# An antibody Fv against a Streptomyces translational repressor

The target was the cytotoxic translational repressor of a toxin-antitoxin stability system from Streptomyces jumonjinensis, or possibly one domain of it. Every structure and outcome here was computed, and none rests on a binding measurement.

Target sequence: MTWRVIIPTDFQQRIWDLPPGPRSALHDFVAERLRIDPHAATSPYGQDPGGPVQVRTAAVGPLITAWIVSAKSGDITLVELVHAG

Starting Fv: VH: QVQLVQSGAEVKKPGSSVKVSCKASGGTFNSKRLSWVRQAPGQGLEWMGWIFLIKGIANYAQKFQGRVIITADESSNTAYMELNSLKSEDTAVYYCAKMFIPYPGVPPELEGKLKEIWGQGTMVTVSS VL: DIVLTQTPLSLPVSLGDQASISCRSSQSLVDSDGDTFLHWYLQKPGQSPKLLIYKASYRYSGVPDRFSGSGSGTDFTLKISRVEAEDLGVYFCSQTLQGSPITFGAGTKLELK

A model of the two together, with the target as the first chain:
């Protein structure tokens, strides 16, 4: 299965505003882990882990991230990005 | 600082509906998830659901499934909770909140730096 | 749904006392990563709830160190080492093990004797 990572426009600007370190860490996480195996890269969080749409979460350095993973569409959408640093 | 400002108190008849608004103002939203929690007079807290403002994906407590609709208007930074087929036991204060609900797989030390913000609450009274 | 049972429902104290509040869960709150998803809130009269402790034992930002949380699996305790007047109110435990539904205990009212 080929996963497509979707970064909504609002988050694109927020990612550009991150310091270079966290921004680079997020890029590497997406390219090297998330789109390859989102279930290994993240932890489950949501009301129906066996359903067609799952919320999954991960820390990426100082970033707290949440993603909607849709097995039906093969899409992974960023839905929460918080820089805790 | 970010504040959550809710719409005013409402008095409703049984069988009707209520729609409570929650507007974020005064800063940058650092989280796009909002929860709705209610509290009947003199009683405990009851989680109703949450929504991610991106994509409008909502989760609901099973008790409210089919009666509650949680929506968002990202352009106005406003979330809404609509509760249908009101009964007297729905009389409560309804809160919106950017709850700091810890995520799995996130180091707790990182999470302790995040803000939790509650709206002022909206009293909804259901009486005949 | 995961049921949280708090005891006692009312806890009369004098200022300066140590206070201890229990929360028991109908099932383990430990996930596959080993994290425990039990949290504590304080609600003062006329106010919204405020988070005190998350993941069983971590103090939220700005919470005084007289508050401590402990517990394992299904049994959890919140302790206040020396009760102050600002600590009076209703304490709720809450769980978020599966993200939803979120559930709360019925509350423990900490009040003056």
């Amino acid at each position: 299965m080929t996963w497509r990572v979707i970064i909504p426009t609002d988050f694109q600007q927020r990612i550009w505003d991150l310091p270079p370190g966290p921004r680079s860490a997020l890029h590497d996480f997406v390219a090297e882990r998330l789109r390859i195996d989102p279930h290994a890269a993240t932890s489950p969080y949501g009301q129906d882990p066996g359903g067609p749409v799952q919320v999954r979460t991960a820390a990426v350095g100082p970033l707290i991230t949440a993603w909607i993973v849709s097995a039906k569409s093969g899409d992974i959408t960023l839905v929460e990005l918080v820089h805790a640093g | 600082q970010v504040q959550l400002v809710q719409s005013g108190a409402e008095v409703k008849k049984p069988g009707s509906s209520v729609k409570v608004s929650c507007k974020a103002s005064g800063g940058t939203f650092n989280s796009k998830r909002l929860s709705w929690v209610r509290q009947a007079p003199g009683q405990g807290l009851e989680w109703m659901g949450w929504i991610f403002l991106i994509k409008g994906i909502a989760n609901y407590a099973q008790k409210f499934q089919g009666r509650v609709i949680i929506t968002a208007d990202e352009s106005s930074n406003t979330a809404y909770m609509e509760l249908n087929s009101l009964k007297s036991e729905d009389t409560a204060v309804y809160y919106c909140a950017k709850m700091f609900i810890p995520y799995p797989g996130v180091p707790p030390e990182l999470e302790g730096k995040l803000k939790e913000i509650w709206g002022q609450g909206t009293m909804v009274t259901v009486s005949s | 749904d995961i049921v949280l049972t708090q005891t006692p429902l009312s806890l009369p104290v004098s200022l300066g006392d140590q206070a201890s509040i229990s929360c028991r869960s109908s099932q383990s709150l430990v996930d596959s990563d080993g994290d425990t998803f039990l949290h504590w809130y304080l609600q003062k009269p006329g106010q919204s709830p405020k988070l005190l402790i998350y993941k069983a034992s971590y103090r939220y930002s700005g919470v005084p160190d007289r508050f401590s949380g402990s517990g394992s699996g299904t049994d959890f305790t919140l302790k206040i080492s020396r009760v102050e007047a600002e600590d009076l109110g209703v304490y709720f435990c809450s769980q978020t093990l599966q993200g939803s539904p979120i559930t709360f205990g019925a509350g423990t009212k900490l009040e003056l004797k």

Numbering runs sequentially along each chain, without an antibody scheme. Binder residues are marked VH or VL.

## How the starting design sat

VH made most of the interface. In CDR-H1, VH Ser31 hydrogen-bonded to target Glu80 and VH Arg33 to target Tyr45, while VH Lys32 formed a salt bridge with target Asp10, close to the like charge of target Arg14. In CDR-H2, VH Phe52 and Ile54 covered the area around target Val79, and VH Lys55 hydrogen-bonded to target Thr77.

CDR-H3 spread from target Tyr45 across Ile64 to Ala84, with VH Tyr103 also hydrogen-bonding to target Glu80. VL Asp33 and Gln98 hydrogen-bonded to the target loop at Ser43 and Gly46, respectively. This design was the first baseline.

## CDR-H1 and its neighbouring loops

In terms of binding the target, VH Ser31Thr + Ile54Val + Ile101Val presumably left the binder on par with the baseline. VH Thr31 lost the hydrogen bond to target Glu80. The shorter VH Val54 kept target Val79 but no longer reached Pro8 or Phe11, and VH Val101 still lay against target Tyr45. The lost contacts had no evident net cost, and the baseline stayed.

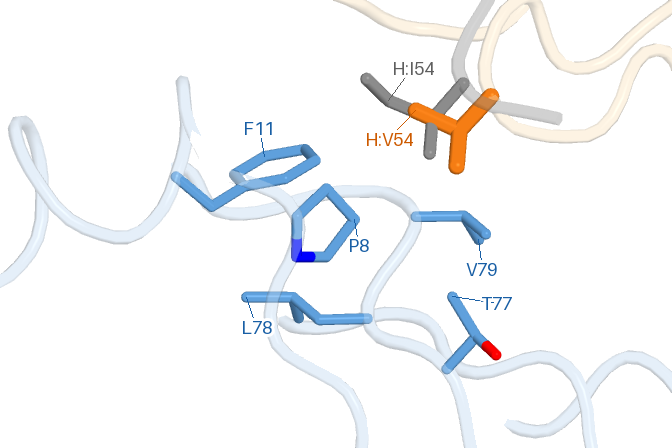
VH Ile54Val near target Pro8, Phe11 and Val79, with the old side chain in gray, the new one in orange and target residues in blue. In every panel, a dashed line is a polar contact in that particular model; some don't hold up in repeat predictions, and the text doesn't count them.

Relative to the baseline, VH Asn30Leu + Lys55Thr + Ile101Tyr lowered predicted affinity. Beforehand, VH Asn30 had grazed target Arg14, VH Lys55 had bonded to target Thr77, and VH Ile101 had rested on target Tyr45. The variant could not be placed reliably, so its contacts were unknown and no single change could be blamed.

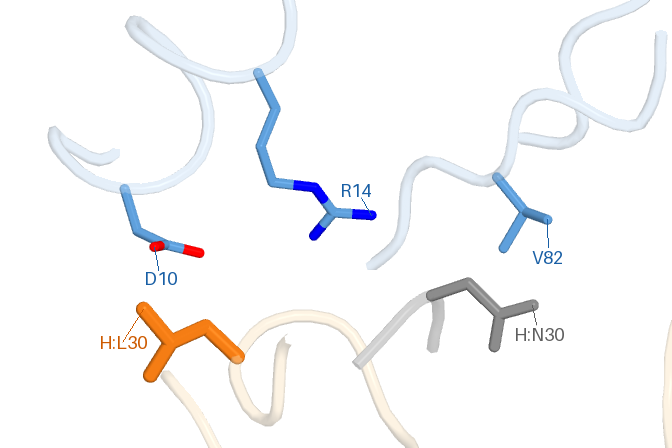
VH Asn30Leu near target Asp10, Arg14 and Val82, with the variant laid onto the earlier design's pose.

Predicted binding after VH Thr28Asn remained comparable. Neither small polar residue made lasting contact with the target, which probably explains the indifference. The change was not kept.

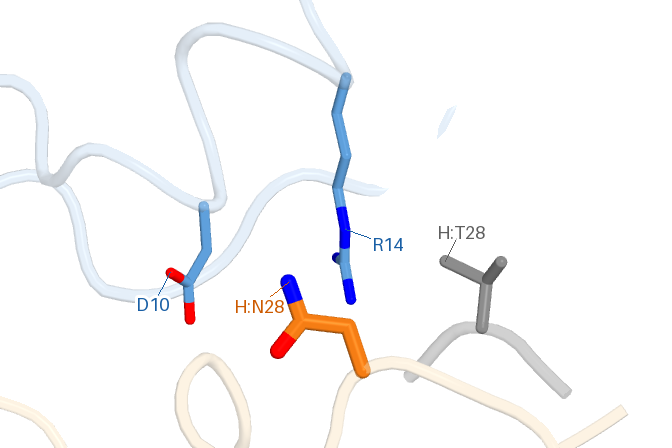
VH Thr28Asn near target Asp10 and Arg14, with the old binder laid onto the new pose.

## CDR-H3 between target Tyr45 and Ile64

VH Pro104Tyr + Pro107Thr + VL Ser100Asn presumably made the binder inferior to the baseline. VH Pro104 had nestled against target Ser43 and Tyr45, with a backbone hydrogen bond to Thr57, whereas the other two residues had only brushed the target. No dependable pose emerged. Prolines restrict backbone motion, so replacing both may have loosened CDR-H3, though the changes were not separated.

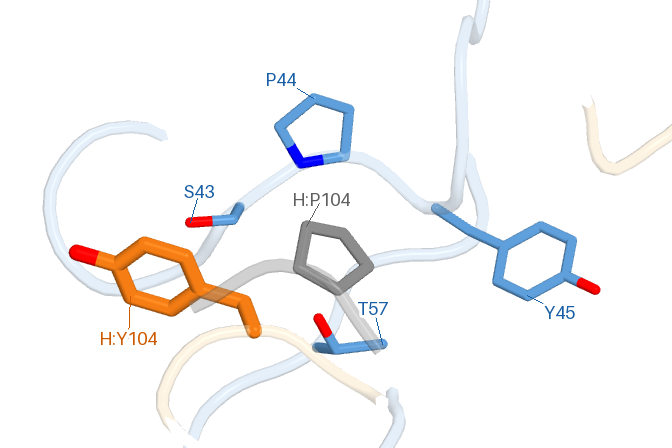
VH Pro104Tyr beside target Ser43, Pro44, Tyr45 and Thr57.

VH Val106Thr kept predicted affinity at baseline. Valine had lain against target Ala59 and Ile64, and the similarly shaped threonine retained Ile64 alone. This spot apparently tolerated a hydroxyl without rewarding it, and valine stayed.

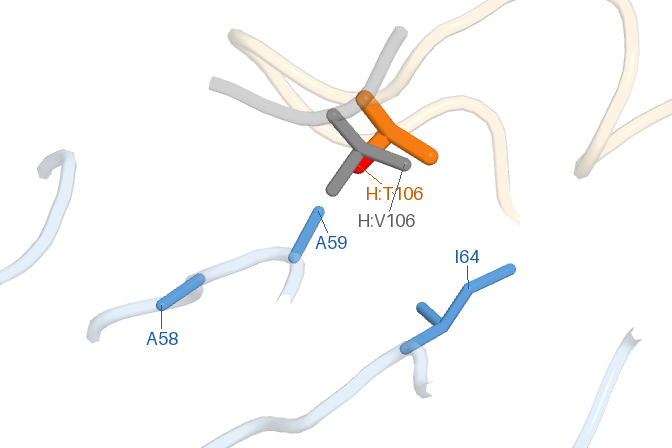
VH Val106Thr beside target Ala58, Ala59 and Ile64.

## The target helix carrying Arg14

Predicted binding after VH Asn30Ser improved. Asparagine had only skimmed target Arg14, Leu81 and Val82, whereas the backbone of VH Ser30 hydrogen-bonded to Arg14. Neighbouring VH Phe29 settled onto target Arg14, Asp17 and Leu18, while VH Tyr103 let go of target Ala66 and Glu80. Since the new bond came from the backbone, the smaller side chain probably helped by letting the loop approach the helix. This variant became the baseline.

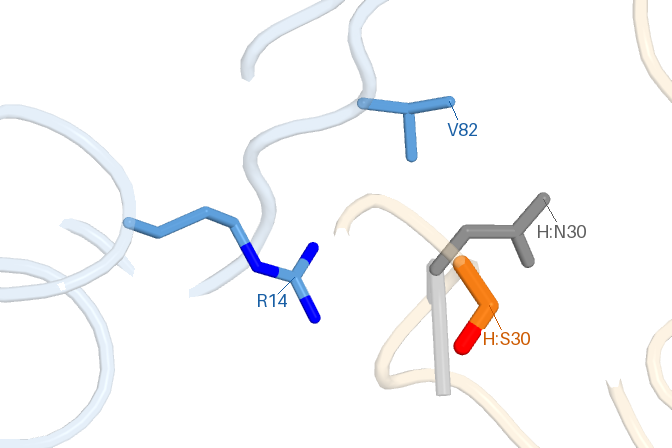
VH Asn30Ser near target Arg14 and Val82.

VH Ile54Thr presumably left the binder level with the new baseline. Threonine kept target Pro8, Phe11 and Val79, lost contact with Asp10, and added a hydrogen bond to the Val79 backbone. That bond may have offset the smaller hydrophobic surface. Isoleucine was retained.

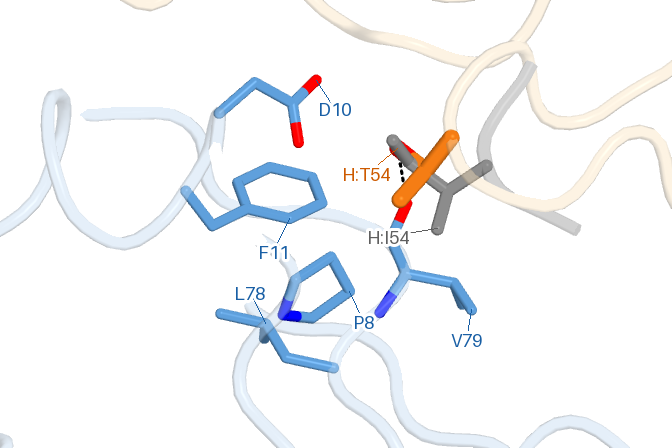
VH Ile54Thr among target Pro8, Asp10, Phe11, Leu78 and Val79.

VH Phe29Gln held predicted affinity at baseline. The ring had covered target Arg14, Asp17, Leu18 and His83, while glutamine lay against Arg14 only. The wider aromatic contact therefore seemed dispensable. The baseline did not change.

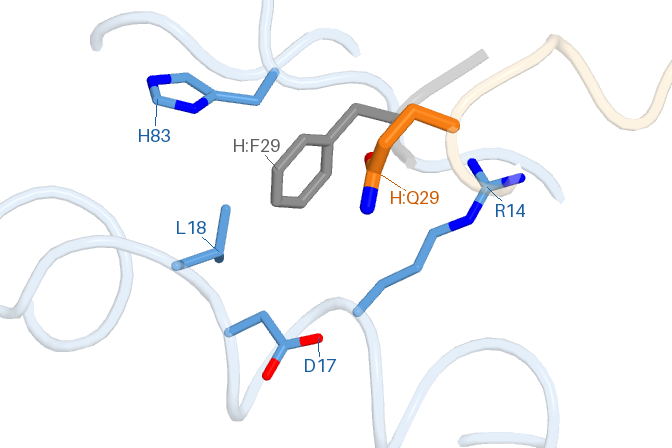
VH Phe29Gln beside target Arg14, Asp17, Leu18 and His83.

## The edges of the site

Predicted binding after VH Ile101Pro + Lys113Tyr deteriorated. Little changed locally: VH Pro101 grazed target Tyr45 as isoleucine had, now brushing Glu80 too, and VH Tyr113 took over the lysine's contact with target Ala84. Farther away, VH Phe52 and Tyr103 gained packing, but VH Phe29 left the target helix. The binder may have shifted, although these contacts did not clearly explain the decline.

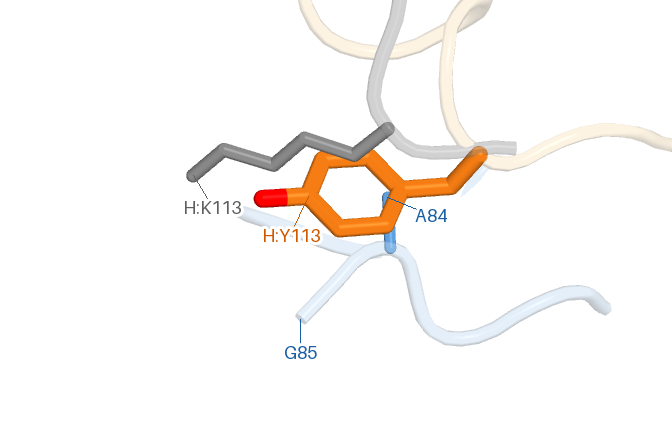
VH Lys113Tyr beside target Ala84 and Gly85.

VH Lys55Arg + Leu110Glu presumably made the binder far inferior to the baseline. VH Lys55 had rested on target Thr77, and VH Leu110 on target Pro62, Ile64 and Ala84. The variant had no trustworthy pose. Pressing a carboxylate against that nonpolar patch would be costly, which is a plausible cause, but the arginine could also have contributed.

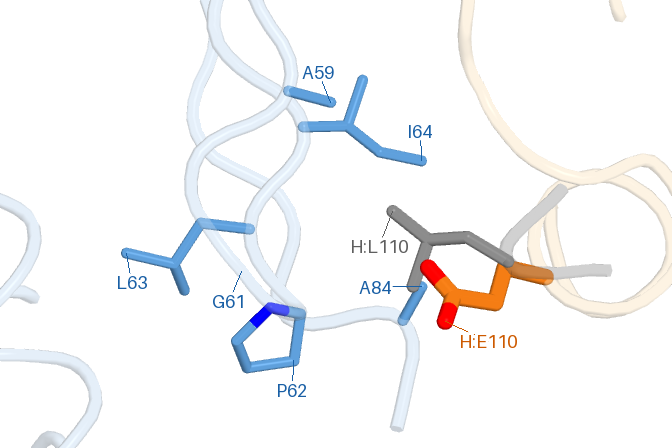
VH Leu110Glu near target Ala59, Pro62, Ile64 and Ala84.

Against the baseline, VH Phe29Arg + Ser30Ile reduced predicted affinity. VH Arg29 traded the ring's packing around target Arg14 for a salt bridge with target Asp10, and VH Ile30 lost the backbone bond to Arg14. VH Lys32 also lost a backbone bond to target Glu80. The salt bridge apparently could not make up for an unseated CDR-H1, whichever change displaced it.

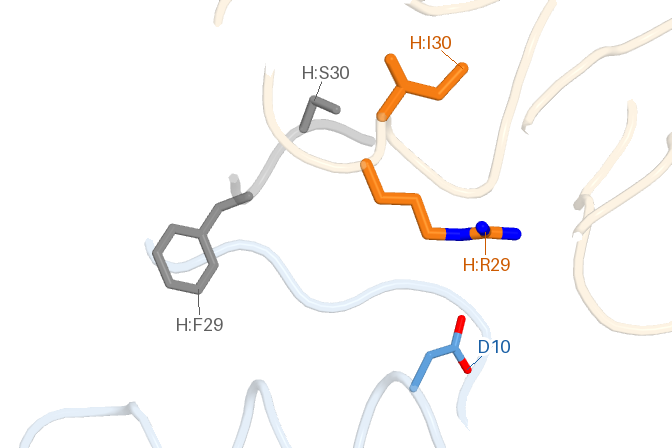
VH Phe29Arg + Ser30Ile near target Asp10, with the old binder laid onto the new pose.

Predicted binding after VH Phe29Gln + VL Asp33His + Gln98Met improved. VH Gln29 again touched only target Arg14. VL His33 brushed target Ser43, where the aspartate no longer made steady contact. VL Met98 preserved the backbone bond to target Gly46 and added packing on Pro44 and Pro49, nonpolar rings well suited to its flexible, greasy side chain.

Nearby, VH Asn59 gained a bond to the backbone of target Gln47 and VL Ser100 packed against target Gly46, while CDR-H3 gave up some contacts. Because VH Phe29Gln alone had been neutral, the VL changes probably mattered, though neither was isolated. All three were carried into the new baseline.

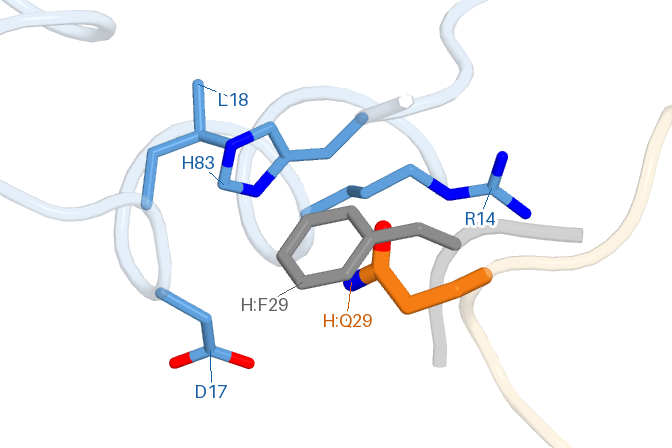
VH Phe29Gln beside target Arg14, Asp17, Leu18 and His83.

## Aromatic residues over the target's strands

VH Tyr103Gln presumably made the binder weaker than the baseline. Tyrosine had spanned target Thr57 and Ile64, and glutamine reached only Ile64. The tyrosine's hydrogen bond to target Glu80 was already absent from this baseline, so the loss more likely reflected the broad ring's fit against the strands.

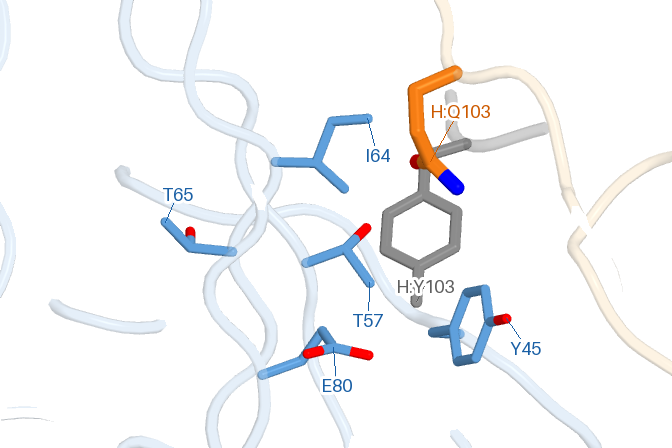
VH Tyr103Gln among target Tyr45, Thr57, Ile64, Thr65 and Glu80.

Compared with the baseline, VH Phe52Arg + Leu110Tyr sharply lowered predicted affinity. VH Phe52 had sat on target Val55, Ala66, Val79 and Glu80, while VH Leu110 by then only grazed target Gly61, Pro62 and Ala84. The variant's position was uncertain. Replacing a well-packed ring with a charge on a mostly hydrophobic surface was the likelier problem, but the bulkier tyrosine could not be ruled out.

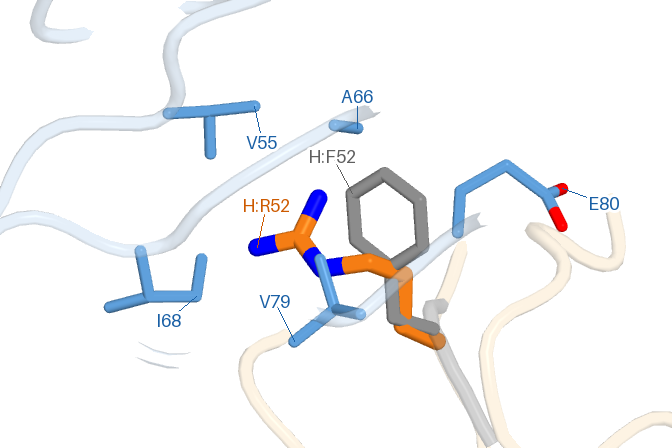
VH Phe52Arg near target Val55, Ala66, Ile68, Val79 and Glu80, with the variant laid onto the earlier design's pose.

## CDR-H1 between target Arg14 and Glu80

Predicted binding after VH Thr28Asn + Ala58Gly improved. VH Asn28 kept the backbone bond to target Arg14 that threonine had by then acquired, and VH position 58 made no steady contact in either form. The gains appeared next door, where the VH Gln29 backbone bonded to target Arg14 and VH Asn59 packed against target Gly46.

Asparagine and glycine both admit unusual backbone angles, so the loops may have settled more comfortably. VH Thr28Asn had been neutral on the starting design, but neither change was tested alone on this baseline. The pair was adopted.

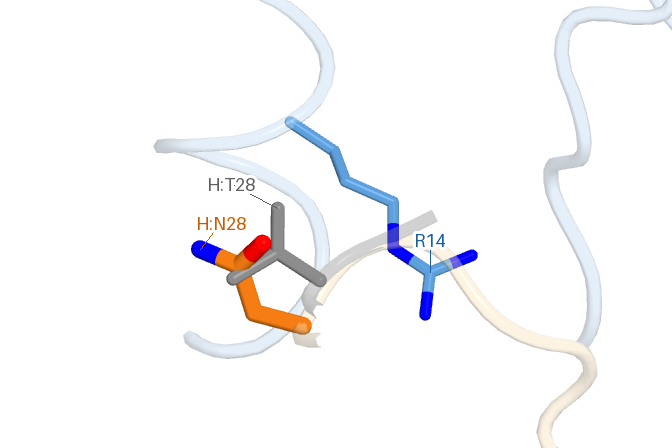
VH Thr28Asn beside target Arg14.

VH Ser31Arg presumably left the binder inferior to the baseline. Arginine replaced the serine's hydrogen bond to target Glu80 with a salt bridge and packed against target Glu80 and Val82. However, the newly gained contacts of VH Gln29 and Asn59 disappeared. The long side chain probably disturbed the fit by more than its charge repaid.

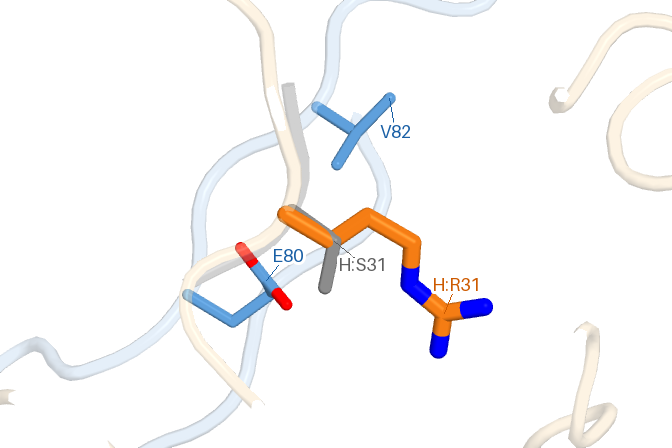
VH Ser31Arg beside target Glu80 and Val82.

VH Ser31Leu greatly lowered predicted affinity relative to the baseline. Leucine could not hydrogen-bond to target Glu80 and found no stable contact. The backbone bonds from VH Asn28 and Ser30 to target Arg14, and from VH Lys32 to target Glu80, were lost as well, despite some gains in CDR-H3. Threonine had earlier lost the Glu80 bond in a variant with no net penalty, so bulk probably mattered more here than that bond alone.

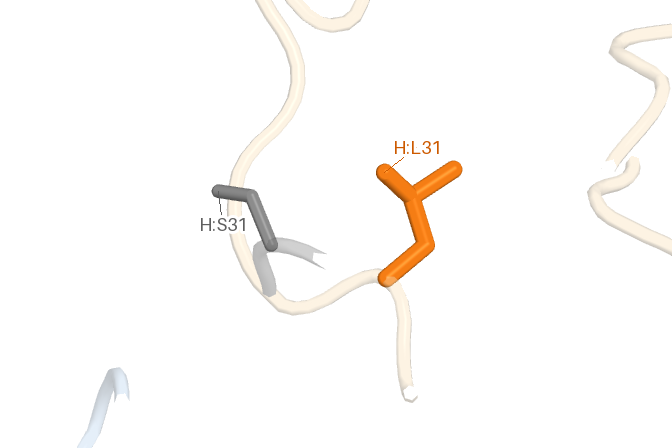
VH Ser31Leu, with the old binder laid onto the new pose and no target residue close enough to draw.

## What the target wants from a binder

The best design carried VH Thr28Asn + Phe29Gln + Asn30Ser + Ala58Gly and VL Asp33His + Gln98Met. It was predicted to bind far better than the start, with a confidently modelled interface.

Final Fv: VH: QVQLVQSGAEVKKPGSSVKVSCKASGGNQSSKRLSWVRQAPGQGLEWMGWIFLIKGIGNYAQKFQGRVIITADESSNTAYMELNSLKSEDTAVYYCAKMFIPYPGVPPELEGKLKEIWGQGTMVTVSS VL: DIVLTQTPLSLPVSLGDQASISCRSSQSLVDSHGDTFLHWYLQKPGQSPKLLIYKASYRYSGVPDRFSGSGSGTDFTLKISRVEAEDLGVYFCSQTLMGSPITFGAGTKLELK

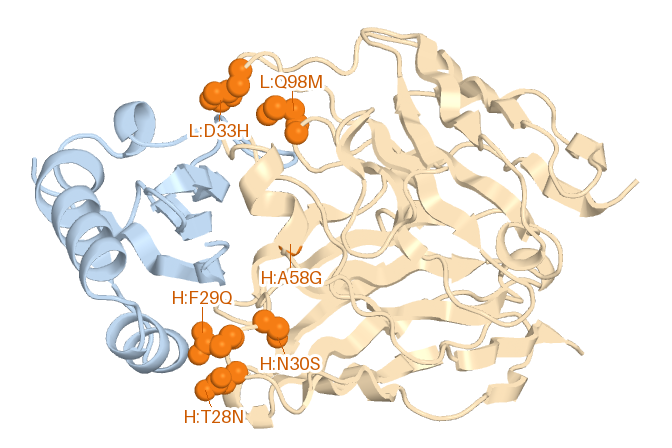
The final complex, with the target in pale blue, the binder in pale orange and side chains that differ from the start as orange spheres.

The predictions favored a CDR-H1 lying close to the target, with the backbone of VH residues 28 to 30 bonded to target Arg14, and VH Lys32 bridging target Asp10 and Glu80. Small polar side chains suited VH positions 30 and 31, serine best among those tried. VH position 29 did not need a ring.

Over the target's strands, they favored tyrosine at VH 103, against target Tyr45, Thr57 and Ile64. Less directly, they supported keeping VH Phe52 on target Val55 and Val79, VH Leu110 on target Pro62 and Ala84, and the prolines at VH 104 and 107. VH positions 54 and 106 tolerated threonine. At the target loop from Pro44 to Gln47, the preferred design combined hydrogen bonds with nonpolar packing from VL Met98, and had glycine at VH 58.

The predictions argued against bulky residues at VH 31 and, on evidence from combined changes only, against bulk at VH 30 and charges on the hydrophobic patches. Both variants that gained a CDR-H1 salt bridge lost backbone bonds to target Arg14 and were predicted to bind less well, so the loop's close fit appeared to be worth more than an added charge pair.